# A minibinder against 4-carboxymuconolactone decarboxylase

A glutamine on a helix near the N-terminus of 4-carboxymuconolactone decarboxylase is the landmark of this site. Aromatic, aliphatic and polar side chains of the starting design, a 92-residue minibinder, all converge on it.

The target sequence: MSDKFEQGLAIRRQVLGAEYVDNSINNATDFTMPMQELVTKYCWGEVWGRDTLPLKTRSMINLAMITALNRPHELKLHVRGALNNGCTKEEIREVLLQTAIYCGVPAAIDAFRTAKEVIDEYEREAQPA

The starting binder: GLNFLDVLKGLIDFLQGSDLSDDDKARRFIDAYLDFLDKNRPRINAEFANGALRPLFDAFQEAFTLLATGKVDFDTFADLFVEIYDEYRRLQ

In silico complex, binder last:
């Protein structure tokens, strides 16, 4: 595919889930659509689309940065994204432990709570029907 | 067991036999794959994220990204997938 928005959309849907991403774009207003376009083209199309790092490595980097910035909504989304990309709960734990040392224990404790909720939900969803 | 890769192989074979453009093959595969994945993601990841299947999951993730960003054409993507699929079958 040659269109940068289309490339970014495919990667964004792969990482965060197609239903969630499609709803986010479909629910965008005239006020919010330019941010959806910016994020899809430049975050997902230009940066995540680079093949120097695997998607799961990019997810682990994001978990550390989002924890340090104390953005719980984004953390919840990106814990699920990391799991979607093949990170294990043990790898996520290691990222959060490292973040506690360099960025502060209180933010990392909050991130552990958020990560545990998402991991527990993900494991329930993995159960056979 | 999980027939995820069997479903994807069937789709790839169908699209390779079609008269669609390379871009249309990629779009149709990506849309169908992501829709299927959304319905099954945690189960698929649980099977593939651990043990001997983990490198295959990683390899598929890389091949998907190359297809989605236009760095490989559909026939090259299909060749990458066949390598992953053949190794999956060997480990069965």
């Amino acid at each position: 595919m040659s269109d940068k928005f289309e490339q970014g959309l495919a990667i964004r849907r792969q990482v965060l889930g197609a239903e969630y991403v499609d709803n986010s774009i479909n629910n965008a207003t005239d006020f919010t659509m330019p941010m959806q376009e910016l994020v899809t083209k430049y975050c997902w199309g230009e940066v995540w689309g680079r093949d120097t790092l695997p998607l799961k490595t990019r997810s682990m980097i994001n978990l550390a940065m989002i924890t340090a910035l104390n953005r719980p909504h984004e953390l919840k989304l990106h814990v699920r994204g990391a799991l979607n990309n093949g990170c294990t709960k043990e790898e996520i734990r290691e990222v959060l432990l490292q973040t506690a040392i360099y960025c502060g224990v209180p933010a990392a404790i909050d991130a552990f709570r958020t990560a545990k909720e998402v991991i527990d939900e993900y494991e329930r969803e993995a159960q056979p029907a | 067991g999980l027939n995820f890769l069997d479903v994807l192989k069937g789709l790839i074979d169908f699209l390779q036999g079609s008269d669609l453009s390379d871009d249309d093959k990629a779009r149709r595969f990506i849309d169908a794959y992501l829709d299927f994945l959304d319905k099954n993601r945690p189960r698929i990841n649980a099977e593939f994220a651990n043990g001997a299947l983990r490198p295959l999951f990683d390899a598929f993730q890389e091949a998907f990204t190359l297809l989605a960003t236009g760095k490989v054409d559909f026939d090259t993507f299909a060749d990458l997938f066949v390598e992953i699929y053949d190794e999956y079958r060997r480990l069965q």

That glutamine is Gln14. The binder's second helix runs past it, reaching from the target's N-terminus to its C-terminal helix, while the third helix covers target Leu55, Lys56 and the neighbouring loops. Every structure and binding outcome here comes from prediction, not measurement. Each mutant is built on the best design so far, the template, and compared with it; mutations always refer to the binder.

## Around the target's Gln14 and Lys56

L37A, in helix 2, gives a predicted gain in binding. Leu37 only grazes target Gln14, and the alanine makes no lasting contact at all, but its neighbours adjust. Binder Asp35 gains a salt bridge to target Arg13, binder Arg41 moves its hydrogen bond from the backbone of Gln14 to the side chain, and farther off binder Arg54 bonds to the backbone of target Gly86. Removing bulk that contributes little may let the surrounding polar groups settle. This mutant becomes the template.

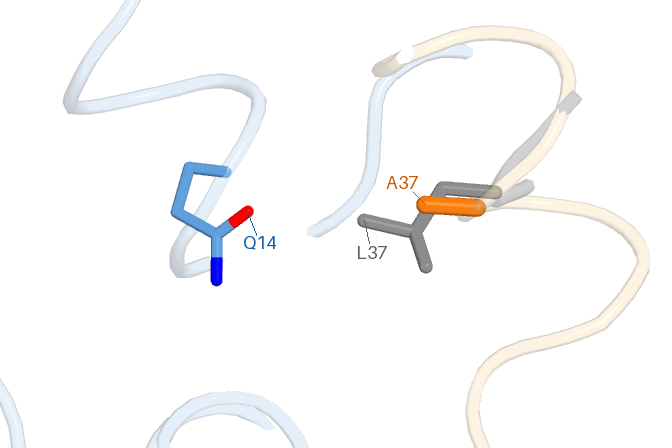
L37A beside target Gln14, with the old side chain in gray, the new one in orange and the target in blue. Each close-up shows one of several predicted models, with close polar atoms joined by dashes; the text goes by what most predictions agree on, which may be fewer bonds.

With D58N and Q61E together in helix 3, predicted binding is weaker. Asp58 forms a salt bridge with target Lys56, which the neutral asparagine gives up. Glu61 keeps the hydrogen bond to target Gln14 but no longer lies against Leu55, and binder Leu66 parts from target Asp51. The lost charge pair is a plausible cause, though the two mutations cannot be separated here. Neither is kept.

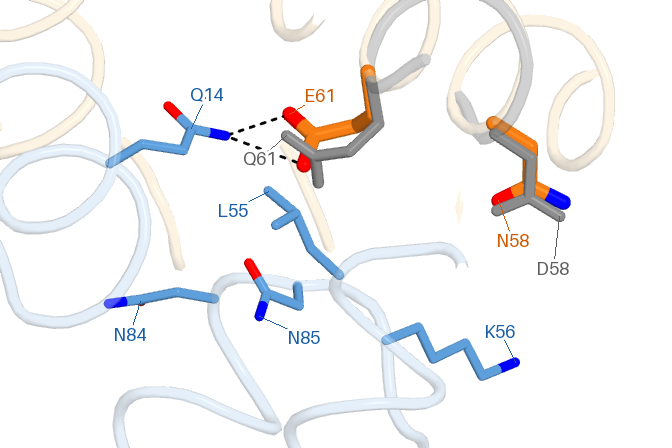
D58N and Q61E with target Gln14, Leu55, Lys56, Asn84 and Asn85.

## Along the binder's second helix

R27Q is predicted to destabilize the complex. Early in helix 2, Arg27 rests against target Met1 and Glu6 and forms a salt bridge with the latter. Glutamine, shorter and uncharged, merely brushes target Ser2, so the position appears to benefit from arginine's reach and charge. The template keeps Arg27.

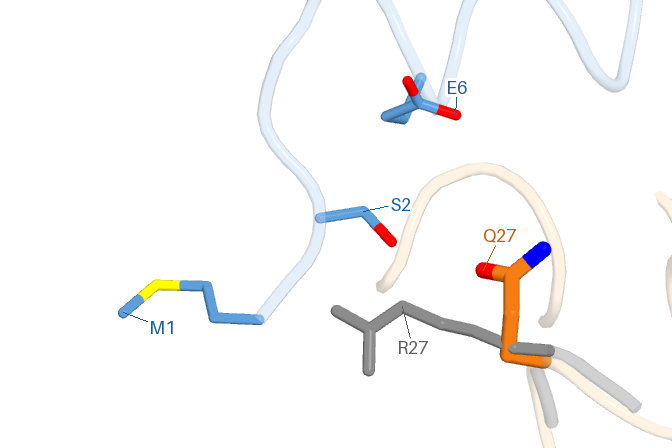
R27Q near target Met1, Ser2 and Glu6.

Farther along the helix, R43L leaves predicted binding essentially unchanged. Arginine and leucine both lean on target Ala126. An alanine offers only a small nonpolar surface, which leucine can presumably cover as well as the aliphatic stem of arginine does, so the charge seems dispensable. The template stays as it is.

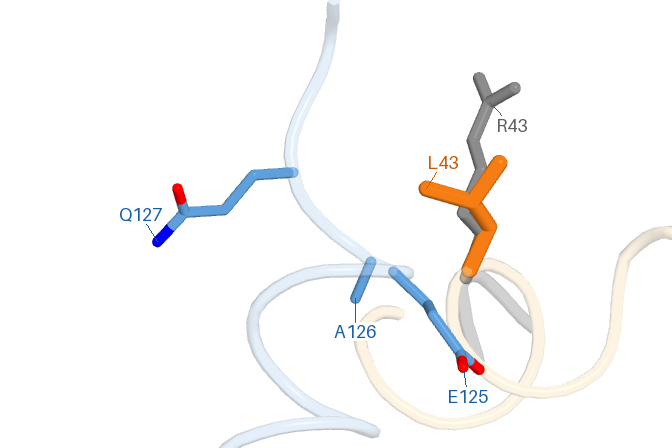
R43L with target Glu125, Ala126 and Gln127.

The charge reversal D38K makes no appreciable difference to predicted binding. Asp38 sits against target Gly17 and Ala18 and accepts hydrogen bonds from the backbone of Ala18 and Glu19, at the price of lying near the negative side chain of Glu19. Lysine removes that repulsion and touches both Ala18 and Glu19, but the backbone bonds go, as does the salt bridge from binder Asp35 to target Arg13. The effects may roughly cancel, and Asp38 is retained.

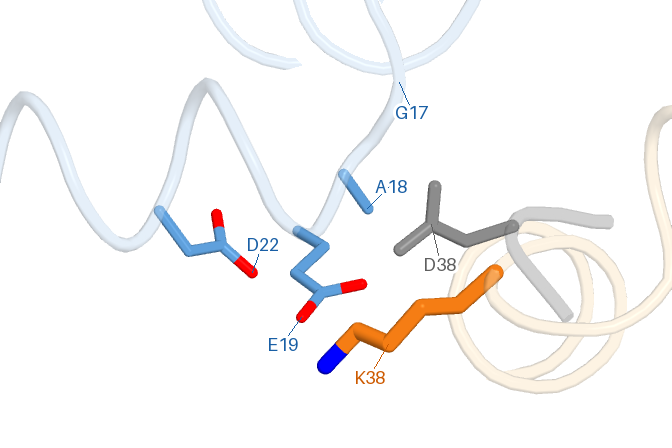
D38K beside target Gly17, Ala18, Glu19 and Asp22.

Combining D38R with R43N brings a large predicted loss. The mutant cannot be placed reliably on the target, so there are no new contacts to interpret. Each position has just tolerated a different substitution, which argues against a simple charge explanation. Asparagine is a poorer helix former than arginine or leucine and might contribute, but neither mutation is tested alone. Both are dropped.

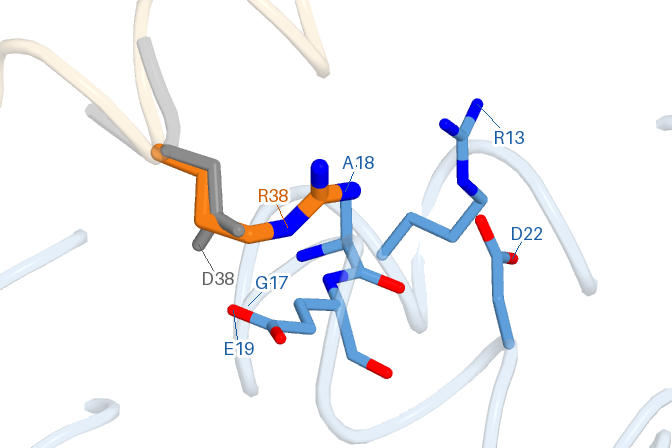
D38R, with the mutant laid onto the template's pose, near target Arg13, Gly17, Ala18, Glu19 and Asp22.

Predicted binding is reduced by P42M. Pro42 nestles against Tyr122, Glu125 and Ala126 of the target's C-terminal helix, and methionine reaches the same residues, so the local contacts do not explain the result. Elsewhere, binder Asp35 loses its salt bridge to target Arg13. The rigid proline may set a local helix shape that suits the target, and it stays in the template.

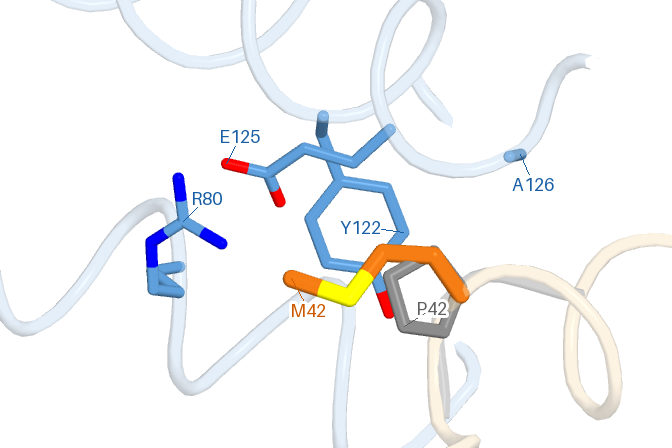
P42M with target Arg80, Tyr122, Glu125 and Ala126.

A49Y yields neither a clear predicted gain nor a loss. Ala49 only skims target Gly86 and Thr88, whereas tyrosine lies on Gly86 and hydrogen-bonds to the backbone of Gly86 and Cys87. Meanwhile binder Leu66 loses touch with target Asp51. New hydrogen bonds need not add much, since they often just replace bonds to water. The tyrosine is not carried forward.

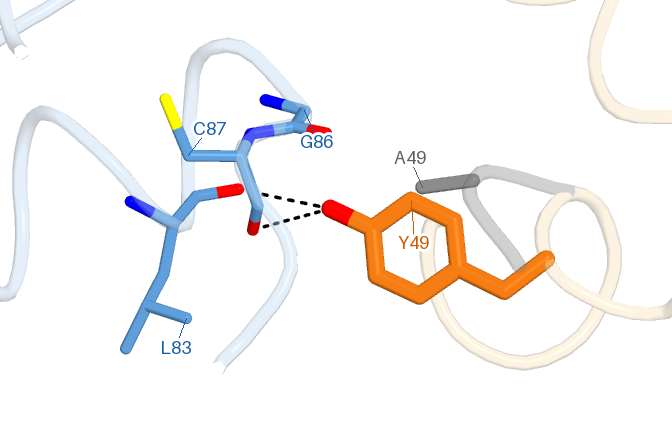
A49Y beside target Leu83, Gly86 and Cys87.

## The third helix and its surroundings

After F64I, predicted binding is about the same. Phe64 lies against target Gln14, which isoleucine hardly reaches. Binder Arg41 also loses its hydrogen bond to Gln14, while binder Asp23 picks up contacts with target Met1 and Ser2, perhaps in compensation. The template is unaltered.

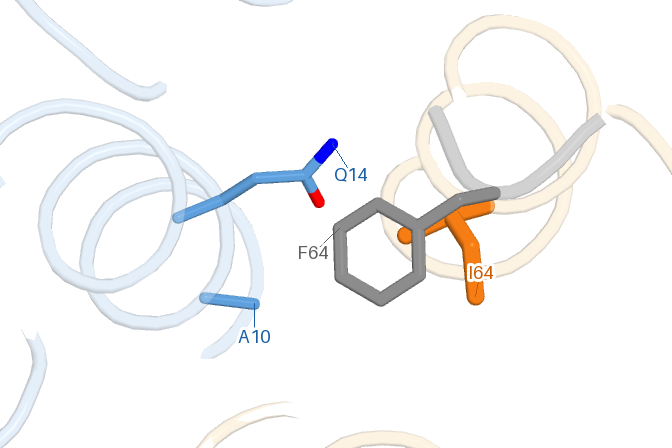
F64I with target Ala10 and Gln14.

L11I and F64W together are predicted to stabilize the complex. Position 11, in helix 1, has no persistent contact with the target as either leucine or isoleucine. At position 64, the larger indole keeps the contact with target Gln14 and extends to Ala10. Binder Arg41 also closes on Gln14 and bonds to the backbone of target Arg13 and Gln14, although binder Asn45 and Gln61 give up hydrogen bonds. Broader coverage of the target helix by tryptophan is the likelier explanation, but an effect of Ile11 on the binder's fold cannot be excluded. Both mutations enter the template.

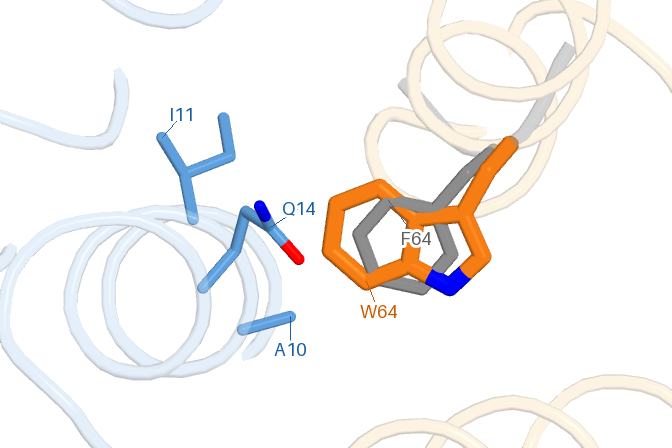
F64W against target Ala10, Ile11 and Gln14.

Predicted binding is much weaker with D38F in helix 2 and R54S in helix 3, and no trustworthy model of the complex emerges. In the template, Asp38 bonds to the backbone of target Ala18 and Glu19, while Arg54, despite lying near target Lys56, pairs with Glu91 and bonds to the backbone of Gly86. Phenylalanine cannot make the aspartate's hydrogen bonds, and serine cannot make a salt bridge. Losing both anchors at once may be too much, though their shares are unknown. The pair is discarded.

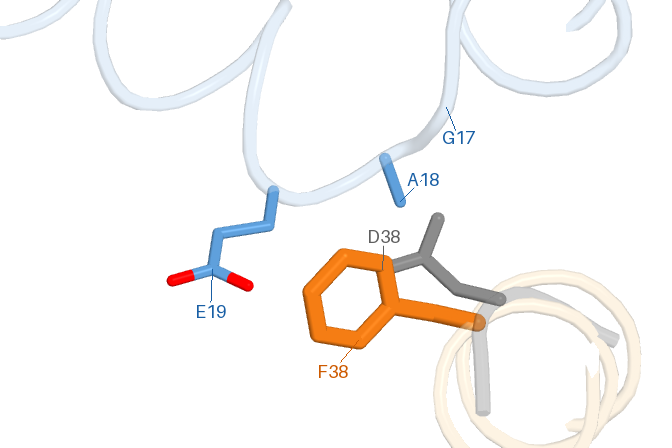
D38F, with the mutant superimposed on the template's pose, beside target Gly17, Ala18 and Glu19.

D58W produces a predicted loss. Tryptophan spreads over target Lys56, Asn85 and Gly86 but forfeits the aspartate's salt bridge to Lys56, and binder Arg41 loses much of its hold on target Arg13 and Gln14. Both mutants that remove the charge at position 58 fare worse, suggesting that an acid opposite this lysine is worth more than extra surface. Asp58 remains.

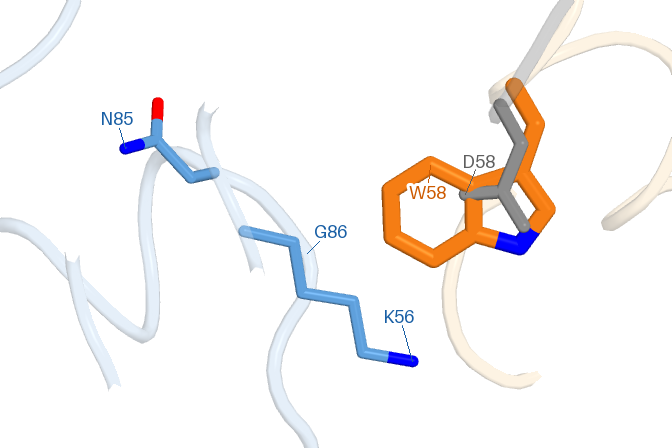
D58W with target Lys56, Asn85 and Gly86.

With T65V, predicted binding is improved. Thr65 makes only glancing contact with target Leu55, whereas valine sits properly against it. The exchange keeps the branched shape and replaces a hydroxyl with a methyl, which probably suits the nonpolar leucine better. The backbones of binder Leu67 and Ala68 also gain hydrogen bonds to that of target Met1, though chain ends are often mobile and such contacts deserve caution. Val65 joins the template.

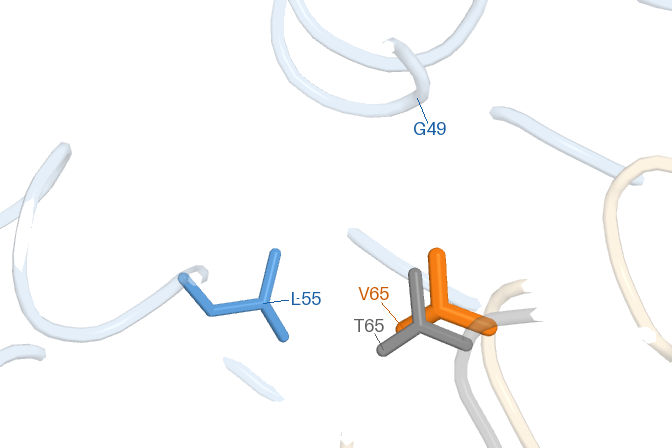
T65V near target Gly49 and Leu55.

The pairing of R27H and W64D weakens predicted binding. His27 still touches target Met1, but offers Glu6 a hydrogen bond in place of a salt bridge. Trp64 covers target Ala10, Ile11 and Gln14 in this template, while aspartate scarcely reaches Gln14 and brings a charge to a largely nonpolar patch. Binder Arg41 loosens its contact with Gln14 too. Either mutation could account for the result, and neither is adopted.

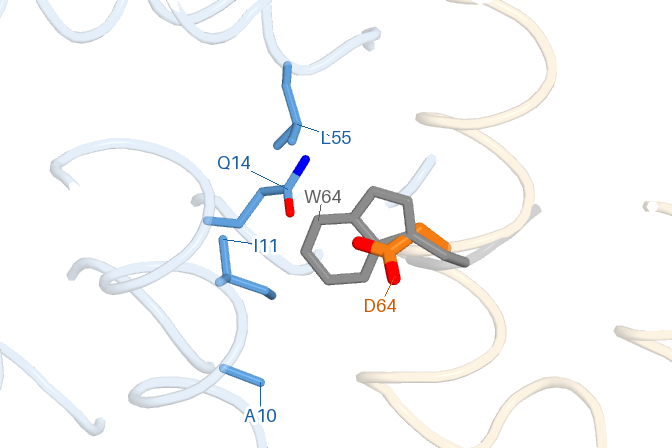
W64D with target Ala10, Ile11, Gln14 and Leu55.

## Facing the target's C-terminal helix

R43P, back in helix 2, is predicted to destabilize the complex severely. Proline still touches target Ala126, as arginine does, but binder Arg41 loses its backbone hydrogen bond to target Tyr122, and the backbone bonds to target Met1 disappear. Since leucine is tolerated here, the missing charge is an unlikely cause. More probably a second proline directly after Pro42, with no amide hydrogen to donate, distorts the helix. Arg43 is kept.

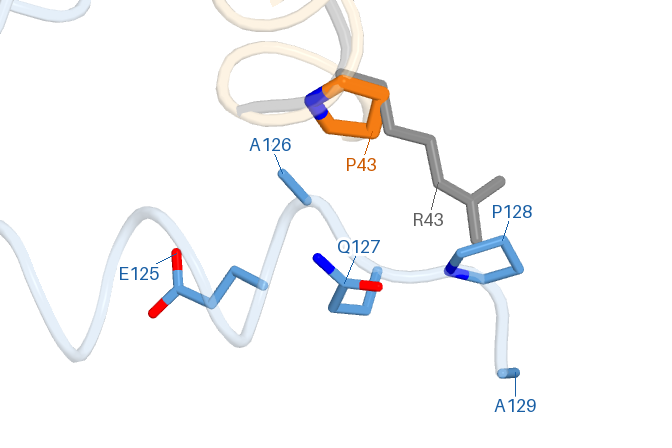
R43P beside target Glu125, Ala126, Gln127, Pro128 and Ala129.

For N45D, the outcome is a predicted loss. Asn45 lies against target Tyr122 and hydrogen-bonds to the backbone of Leu83 and Cys87. Aspartate preserves the tyrosine contact but neither bond. The two side chains have nearly the same shape, but only the amide can donate hydrogen bonds to backbone carbonyls, which is probably what matters. The template retains Asn45.

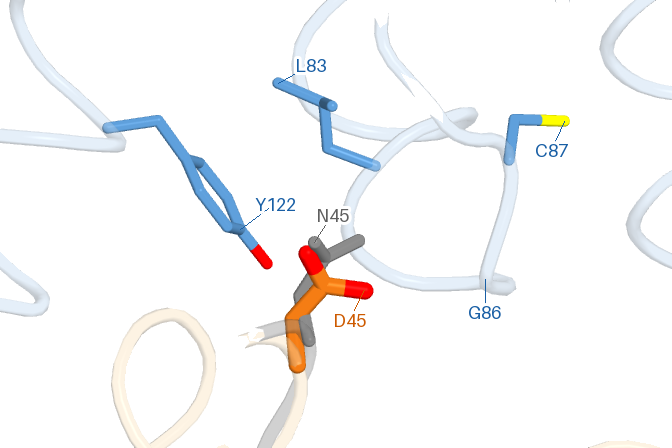
N45D with target Leu83, Gly86, Cys87 and Tyr122.

A46Y reduces predicted binding. Ala46 is only just within reach of target Ala126; tyrosine makes fuller contact with it, while binder Asp38 comes away from target Gly17. The bulky ring may nudge helix 2 out of position, although the contacts give only weak evidence for that. The mutation is set aside.

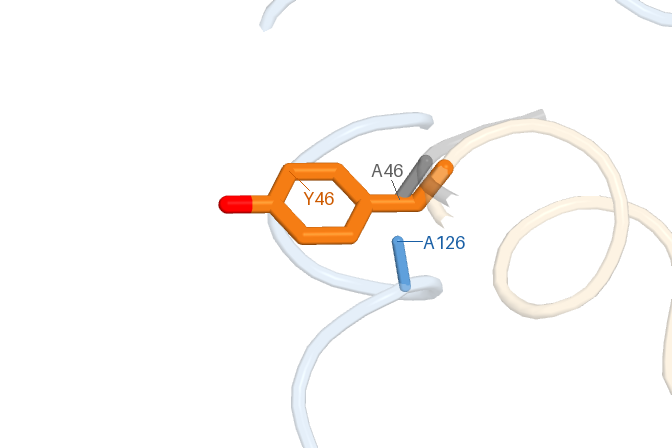
A46Y next to target Ala126.

## The interface as a whole

The best design carries L11I, L37A, F64W and T65V, and its predicted binding is much stronger than that of the starting binder, with a confidently modelled interface.

Its sequence: GLNFLDVLKGIIDFLQGSDLSDDDKARRFIDAYLDFADKNRPRINAEFANGALRPLFDAFQEAWVLLATGKVDFDTFADLFVEIYDEYRRLQ

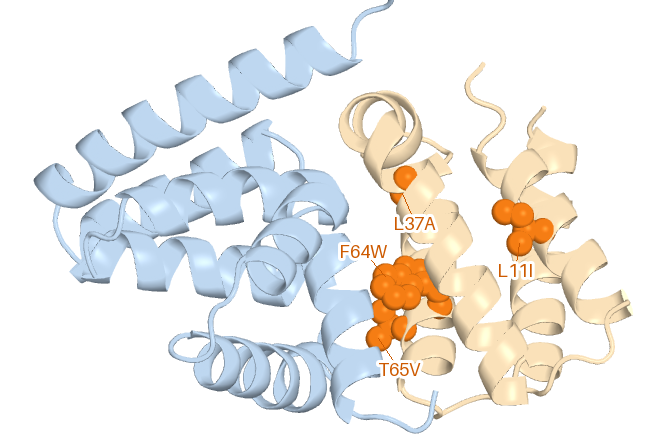
The final complex, with the target in pale blue, the binder in pale orange and the side chains that differ from the start as orange spheres.

The predictions favor a binder that surrounds target Gln14 and covers the nonpolar surface nearby. Binder Tyr33, Leu34 and Arg41 hold the glutamine, with a small residue preferred at position 37. A broad aromatic at 64, which arrives together with Ile11, spans target Ala10, Ile11 and Gln14, and a small hydrophobic side chain at 65 meets target Leu55.

Around this centre, they favor matched polar partners: arginine at 27 for target Glu6, an acid at 58 for target Lys56, and a hydrogen-bond donor at 45 for the backbone of target Leu83 and Cys87. Binder Asp31 and Arg54 supply further salt bridges, to target Arg13 and Glu91, though neither is tested alone. There is some latitude for lysine at 38, leucine at 43 and tyrosine at 49, but both double mutants involving position 38 bring large predicted losses.

The changes to avoid, on these predictions, are giving up the salt bridges at 27 and 58, turning the amide at 45 into an acid, and probably placing a charge at 64. Opposite the target's C-terminal helix, the models favor keeping proline at 42, keeping it out of 43, and leaving position 46 small.